Researcher: The target is lysine--tRNA ligase from Pseudomonadota.

Target sequence: MLLNLVSAANASNKDVLWGFIKREAPDATPETDPLLDHLVGYALRYYADFVAPTKKFRAADAKERAALEDLATRLENWDGALDGETLQTMVFAVGTEHAFDPLRLWFTAIYEVCLGQSQGPRFGGFIALYGVKESAKLIRDSLARG

Starting minibinder: SERERLIKAARRIVAQFQLLVRMAHIMVGGDDDDEDGVGEEFVEEVEAFLRLAYEIAQEMLREIRRKLEALN

A model of the two together, with the target as the first chain:
């Protein structure tokens, strides 16, 4: 989970991760919350040592690109609830409307194109923690890569 | 007092672990949606991370307990 946020943001320091934590716990600081700070440090070291060297991004095909562009647009214009379940419903709908069958192919596209991994989080939950606008930017940047 | 500070610190460590559990639940989701893309490998990674977090939290709580006992 923290590792997925590090990976998506390509974070090189604790301040980026603490930004995400403070969305869930605004009063948290490294000084008052040493358990969180220890785990933030662990996630950064683990990412640099074991995850970053093994990431494998791929380019989206035409169908995947259209769906990802649609998802980014919906996120950019998002005025709904910010909870993971509501966001997941929308992510699911994009996959269905763009005719991904089985729907697992849609999630595989998200993971491989945007996160550089073969498995990953429930993407609606990821967006809730990473941020709606930040997730749209991630998608757009990922498409520009390929 | 030092005692009150230590008790507050212990409660805050528990709250930090509870936050980690909540964030993990958000990213893993419920068991009811097998089509959400979440695989067993990802769930196992989250569980291993929470086990590490729990062990670190327990070490911190044991240190606080030792300090509280020293105040007697």

Modeller: All structures and binding changes here are computed, not measured, and reflect how a structure prediction model rates each variant's interface.

Researcher: What do M27→I in the binder's first helix and L52→E and M60→E in its second do?

Modeller: Predicted binding is far weaker. M27 reaches target M1, N4, L5, P121, F126 and L129, whereas isoleucine misses N4, L5 and F126. The glutamates give up most of the packing on target L39, Y42, P34 and L35, probably because charge suits that greasy surface poorly.

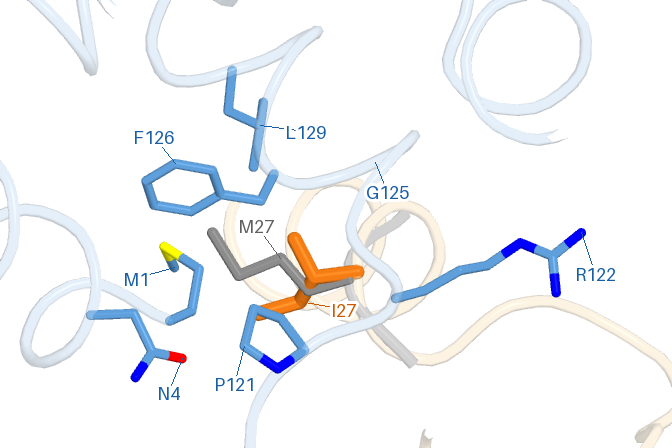
M27→I near target M1, P121 and F126, with the old side chain gray, the new one orange and target residues blue. Dashes in these pictures mark polar contacts in a single prediction; the description keeps to bonds found in a majority of the models.

Researcher: And M27→T and V28→I, with F42→L in the second helix?

Modeller: That ranks far worse, with no reliable placement of the binder. V28 only grazed the target, but F42 lay against target N4, G120 and P121. Shrinking both M27 and F42 may leave this patch underfilled.

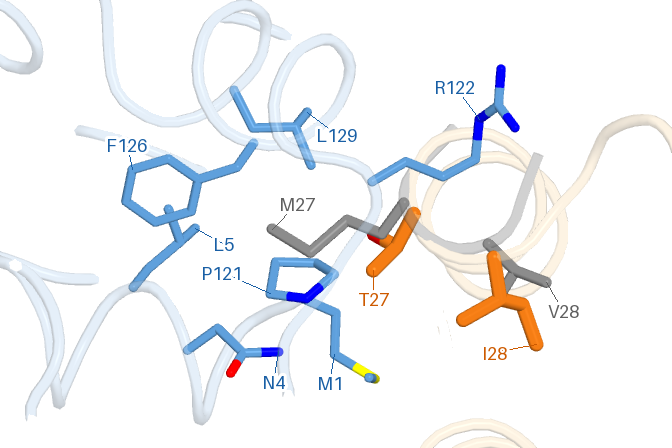
M27→T and V28→I beside target M1, P121 and R122.

Researcher: What about V28→Q with F42→Y?

Modeller: The predicted effect is negative. Tyrosine hydrogen-bonds to target N4 but loses the backbone bond to Q119. Glutamine, like valine, only brushes target R122, whose salt bridge to binder D33 disappears. Neither mutation can be blamed alone.

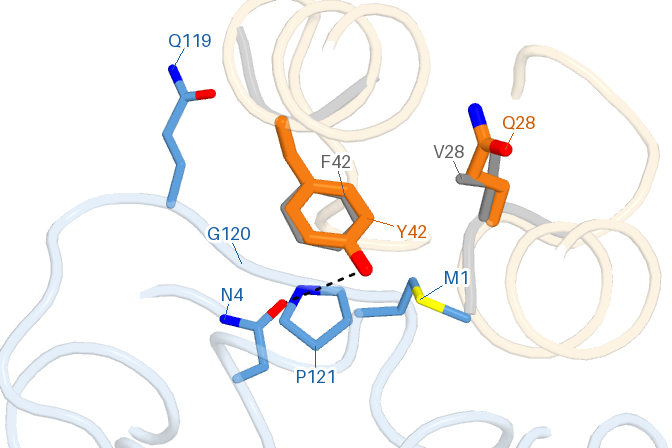
F42→Y and V28→Q with target N4, Q119 and P121.

Researcher: Q16→M and F17→Y in the first helix, plus E40→P in the second?

Modeller: This variant is predicted to bind more weakly. Q16 hydrogen-bonds to the backbone of target L35 and L36, which methionine's side chain cannot do, and binder R12 also loses its bonds to target T32. Those losses seem the likeliest cause, since binder positions 17 and 40 make little contact either way.

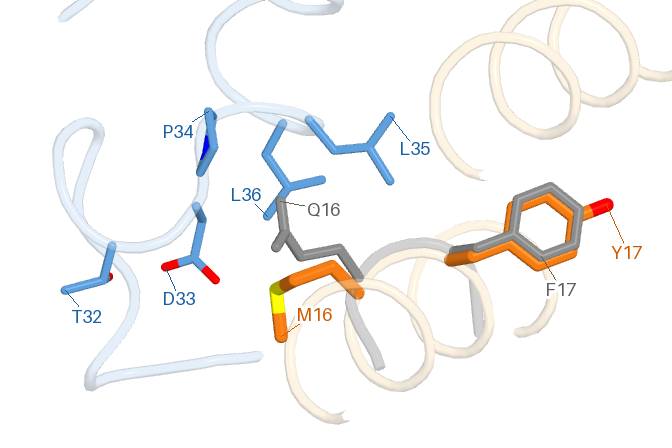
Q16→M and F17→Y near target D33, L35 and L36.

Researcher: How do R12→K and I13→F, earlier in the first helix, fare?

Modeller: They rank far worse. Phenylalanine gains packing on target P34 and L35, but lysine loses arginine's hydrogen bonds to target T32 and its salt bridge with D33. Positive charge alone apparently cannot replace arginine's branched set of donors.

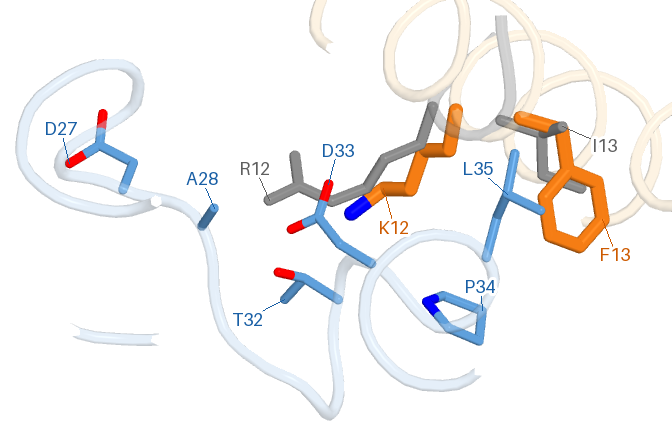
R12→K and I13→F beside target T32, D33 and P34.

Researcher: Suppose A24→P in the first helix accompanies E35→D and V38→R in the loop.

Modeller: Predicted binding is much weaker, and the docking becomes uncertain. Binder E35 rested on target F92, and V38 on target R122. Proline may disrupt the helix, and the new arginine could repel R122.

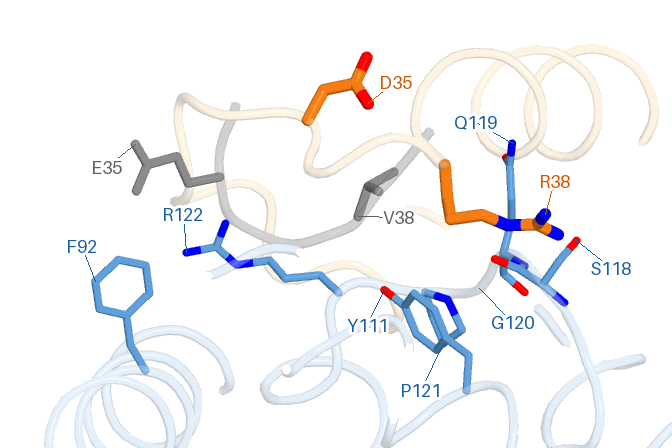
V38→R and E35→D, laid onto the baseline's pose, near target F92 and R122.

Researcher: What if E35→D comes with M23→I in the first helix?

Modeller: It ranks worse. Aspartate only skims target F92, where the longer glutamate packed. Isoleucine keeps methionine's partners, target M1 and L129, while binder L19 shifts from target L36 to E24. The contacts single out no clear cause.

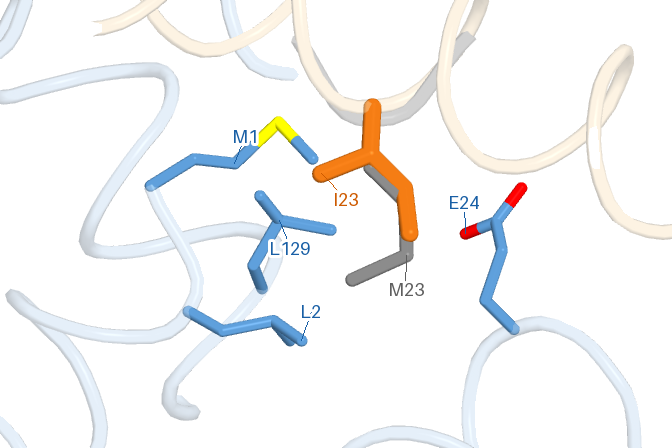
M23→I among target M1, E24 and L129.

Researcher: And Q16→Y with A53→L in the second helix?

Modeller: The predicted effect is strongly negative. Tyrosine finds target I21, L39 and V40 but forfeits glutamine's bonds to the target backbone, while binder position 53 moves from target L39 to A43. The added bulk may push the helices out of place.

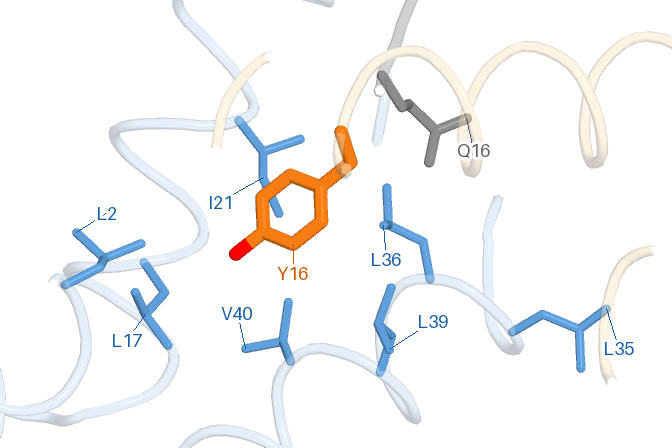
Q16→Y among target I21, L36, L39 and V40.

Researcher: What happens with F17→H and A53→Y?

Modeller: The pair ranks far worse, leaving no trustworthy pose. A53 sat against target L39, where a ring may not fit. F17 hardly met target L35, so any cost of histidine could lie within the binder's own fold.

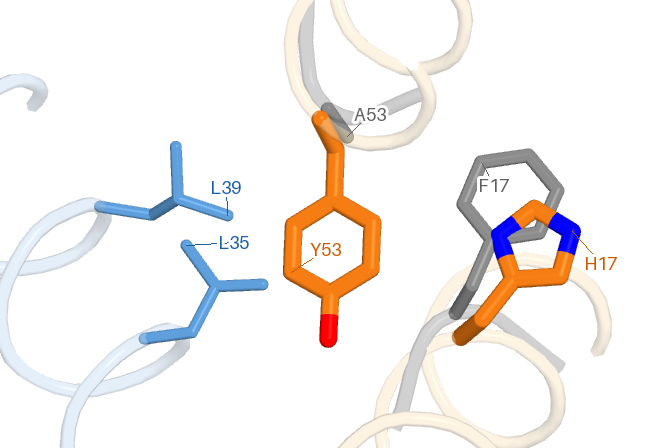
A53→Y and F17→H beside target L35 and L39.

Researcher: How about the neighbours E41→H and F42→T?

Modeller: They are predicted to bind far worse, and the new contacts are unresolved. E41 leaned on target Q119, and F42 covered target G120 and P121. Threonine is probably too small to replace that ring, though histidine may contribute.

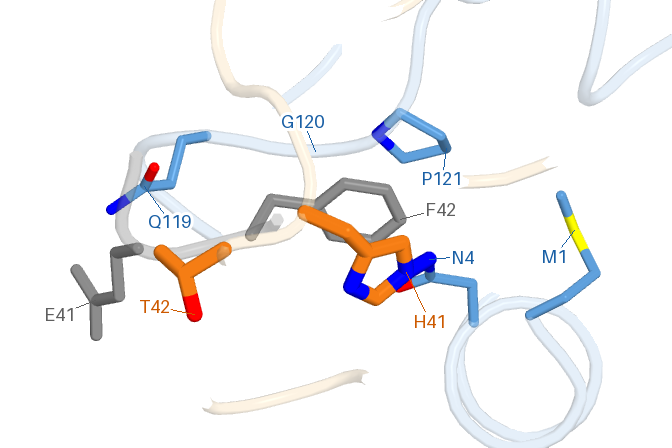
F42→T and E41→H near target Q119, G120 and P121.

Researcher: R12→I together with I13→K?

Modeller: Predicted binding is far weaker, without a dependable binding mode. Isoleucine cannot reproduce arginine's polar bonds to target T32 and D33, and lysine would bring charge near hydrophobic target L35.

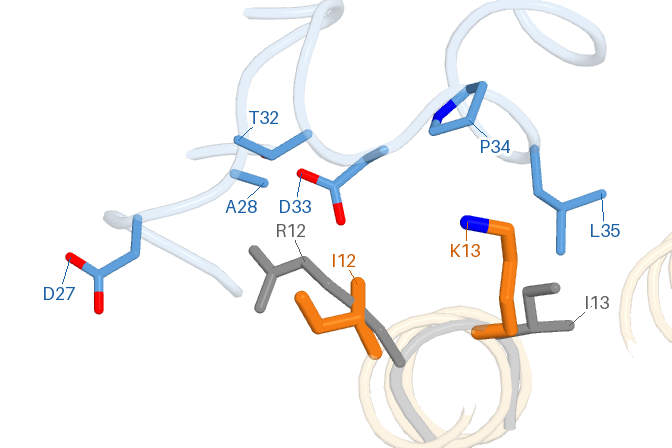
R12→I and I13→K with target T32, D33 and L35.

Researcher: What do L19→A and M23→D do, midway along the first helix?

Modeller: They rank far worse. Alanine no longer reaches target L36. Aspartate still meets target M1 and L129, but holding a carboxylate against these nonpolar side chains is probably costly, even though the contacts survive.

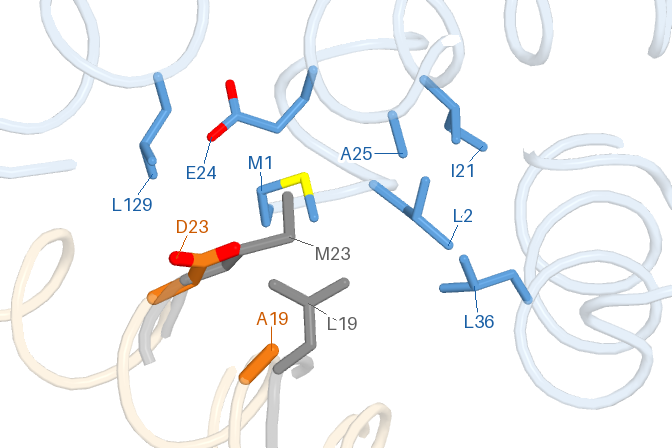
M23→D and L19→A near target M1, L36 and L129.

Researcher: And D36→E and V38→I in the loop, with F49→M in the second helix?

Modeller: This is predicted to bind much more weakly. Both loop residues keep hold of target R122, and glutamate adds a hydrogen bond to Q88. However, methionine trades F49's packing on target M1, L2 and L39 for target Y42, and binder G37 loses its backbone bond to target Y111. These losses plausibly outweigh the gains.

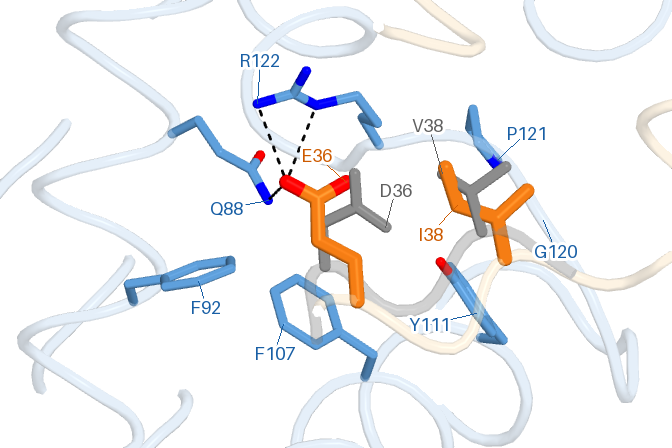
D36→E and V38→I beside target Q88, F92 and R122.

Researcher: What about R12→K paired with E41→A?

Modeller: It ranks worse. Lysine touches target T32 without arginine's hydrogen bonds or salt bridge, and alanine scarcely reaches target Q119. The drop is smaller than when R12→K came with I13→F, suggesting that the accompanying mutation matters too.

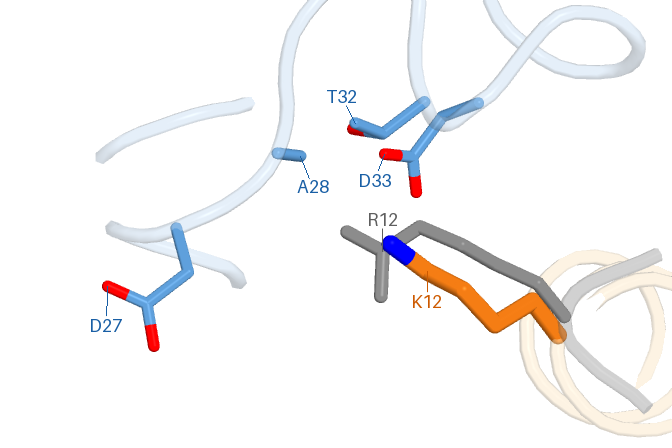
R12→K near target T32 and D33.

Researcher: What about I26→L in the first helix paired with F42→Y?

Modeller: Predicted binding is stronger, and both mutations enter the baseline. Leucine keeps isoleucine's contacts with target G125 and L129. Tyrosine preserves the ring's packing and hydrogen-bonds to target N4, though the Q119 backbone bond goes. Binder A24 and V38 also settle against target M1 and P121, respectively. Since F42→Y ranked worse alongside V28→Q, its new bond does not guarantee a gain.

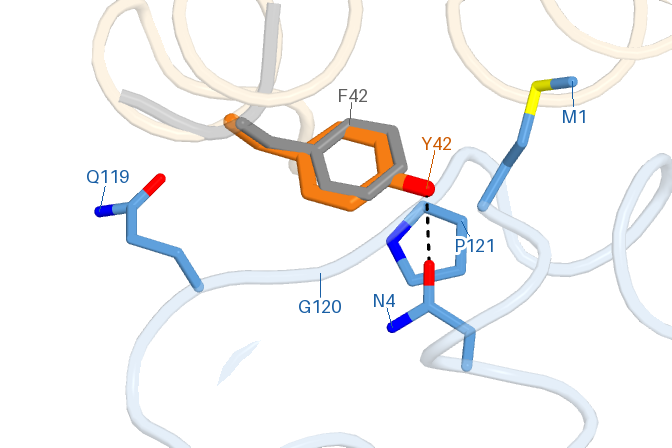
F42→Y beside target N4, G120 and P121.

Researcher: On that baseline, what do M27→K and L52→F do?

Modeller: The predicted effect is strongly negative, and no convincing complex emerges. Lysine would put a charge where methionine nestled among target L5, F126 and L129, a likely penalty. Phenylalanine might also crowd target Y42, which L52 touched.

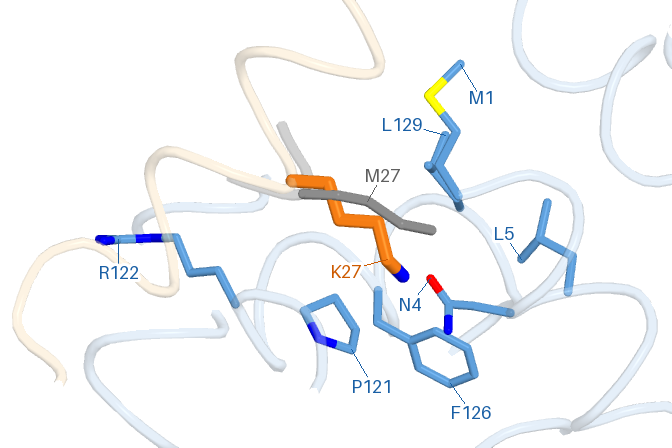
M27→K, laid onto the baseline's pose, among target L5, F126 and L129.

Researcher: And L26→E, with D32→P in the loop and I56→T in the second helix?

Modeller: That is predicted to bind more tightly, so all three carry forward. Glutamate keeps target L129 but loses G125, threonine retains target L35 and H38, and position 32 still has no lasting contact. Binder M27 gains packing on target N4, and F49 on target Y42, while binder D33 loses its salt bridge. Proline might stiffen the loop, but the contacts do not clearly explain the gain.

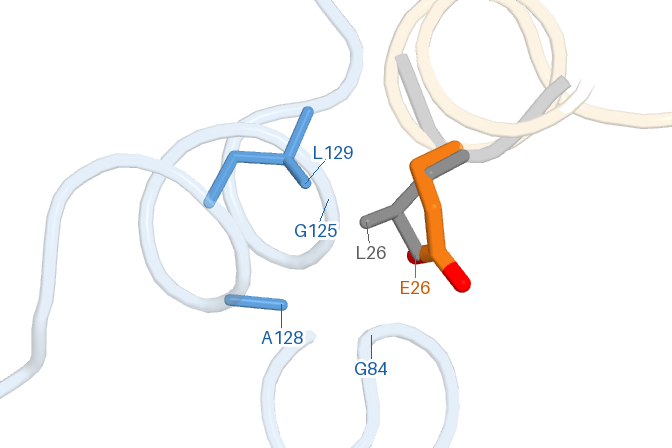
L26→E near target G125, A128 and L129.

Researcher: How do R12→L, F49→M and L52→Q fare?

Modeller: They rank far worse than the baseline, with the binder's position left in doubt. Leucine cannot form R12's salt bridge with target D33, and the other mutations probably erode hydrophobic packing on target L39 and Y42.

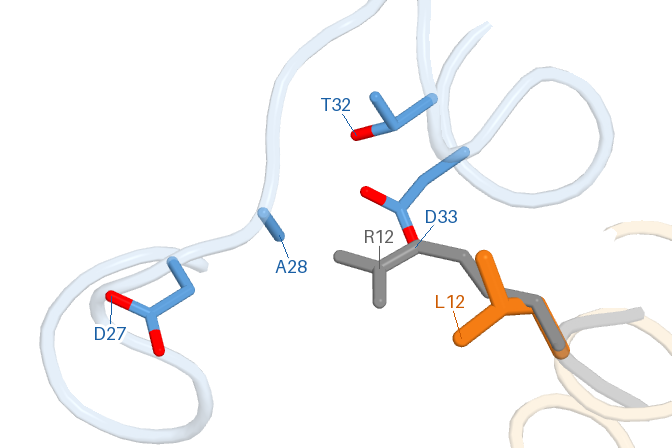
R12→L, laid onto the baseline's pose, near target T32 and D33.

Researcher: Which design is best overall?

Modeller: The one carrying I26→E, D32→P, F42→Y and I56→T relative to the start. It ranks far better than the starting design, and its interface is confidently predicted.

Final sequence: SERERLIKAARRIVAQFQLLVRMAHEMVGGDPDDEDGVGEEYVEEVEAFLRLAYETAQEMLREIRRKLEALN

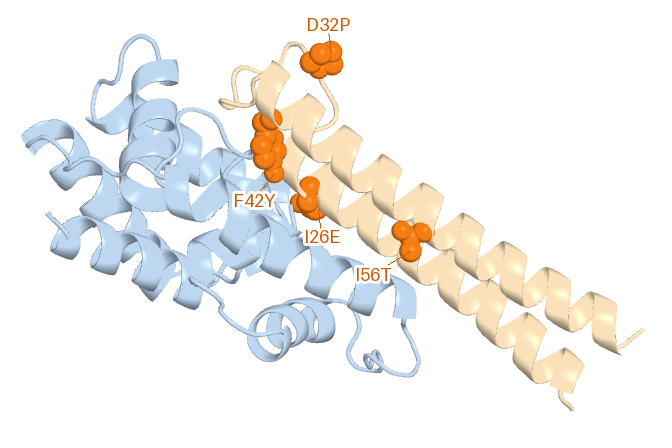
The final complex, with the target pale blue, the binder pale orange and side chains that differ from the start as orange spheres.

Researcher: So what does this target want from a binder?

Modeller: The predictions favor a hydrophobic centre with precise polar anchors, although every variant combines mutations, so individual roles are inferred. At one end, they favor binder R12 for bonding to target T32 and D33, and Q16 for the backbone of target L35 and L36. In the centre, binder L19, L20, M23, M27, F49 and L52 supply nonpolar packing across target M1, L36, L39 and L129, with long, flexible methionine preferred at 27 and small alanine at 53. At the other end, binder position 42 suits an aromatic ring over target G120 and P121, while loop residues D36 and V38 hold target R122 and the G37 backbone bonds to target Y111.

Binder positions 26 and 56 can accept polar side chains, and 32 a proline, at least in combination. The predictions argue against replacing R12 or Q16, putting charge at 23 or 27, adding bulk at 53, or giving up the rings at 42 and 49.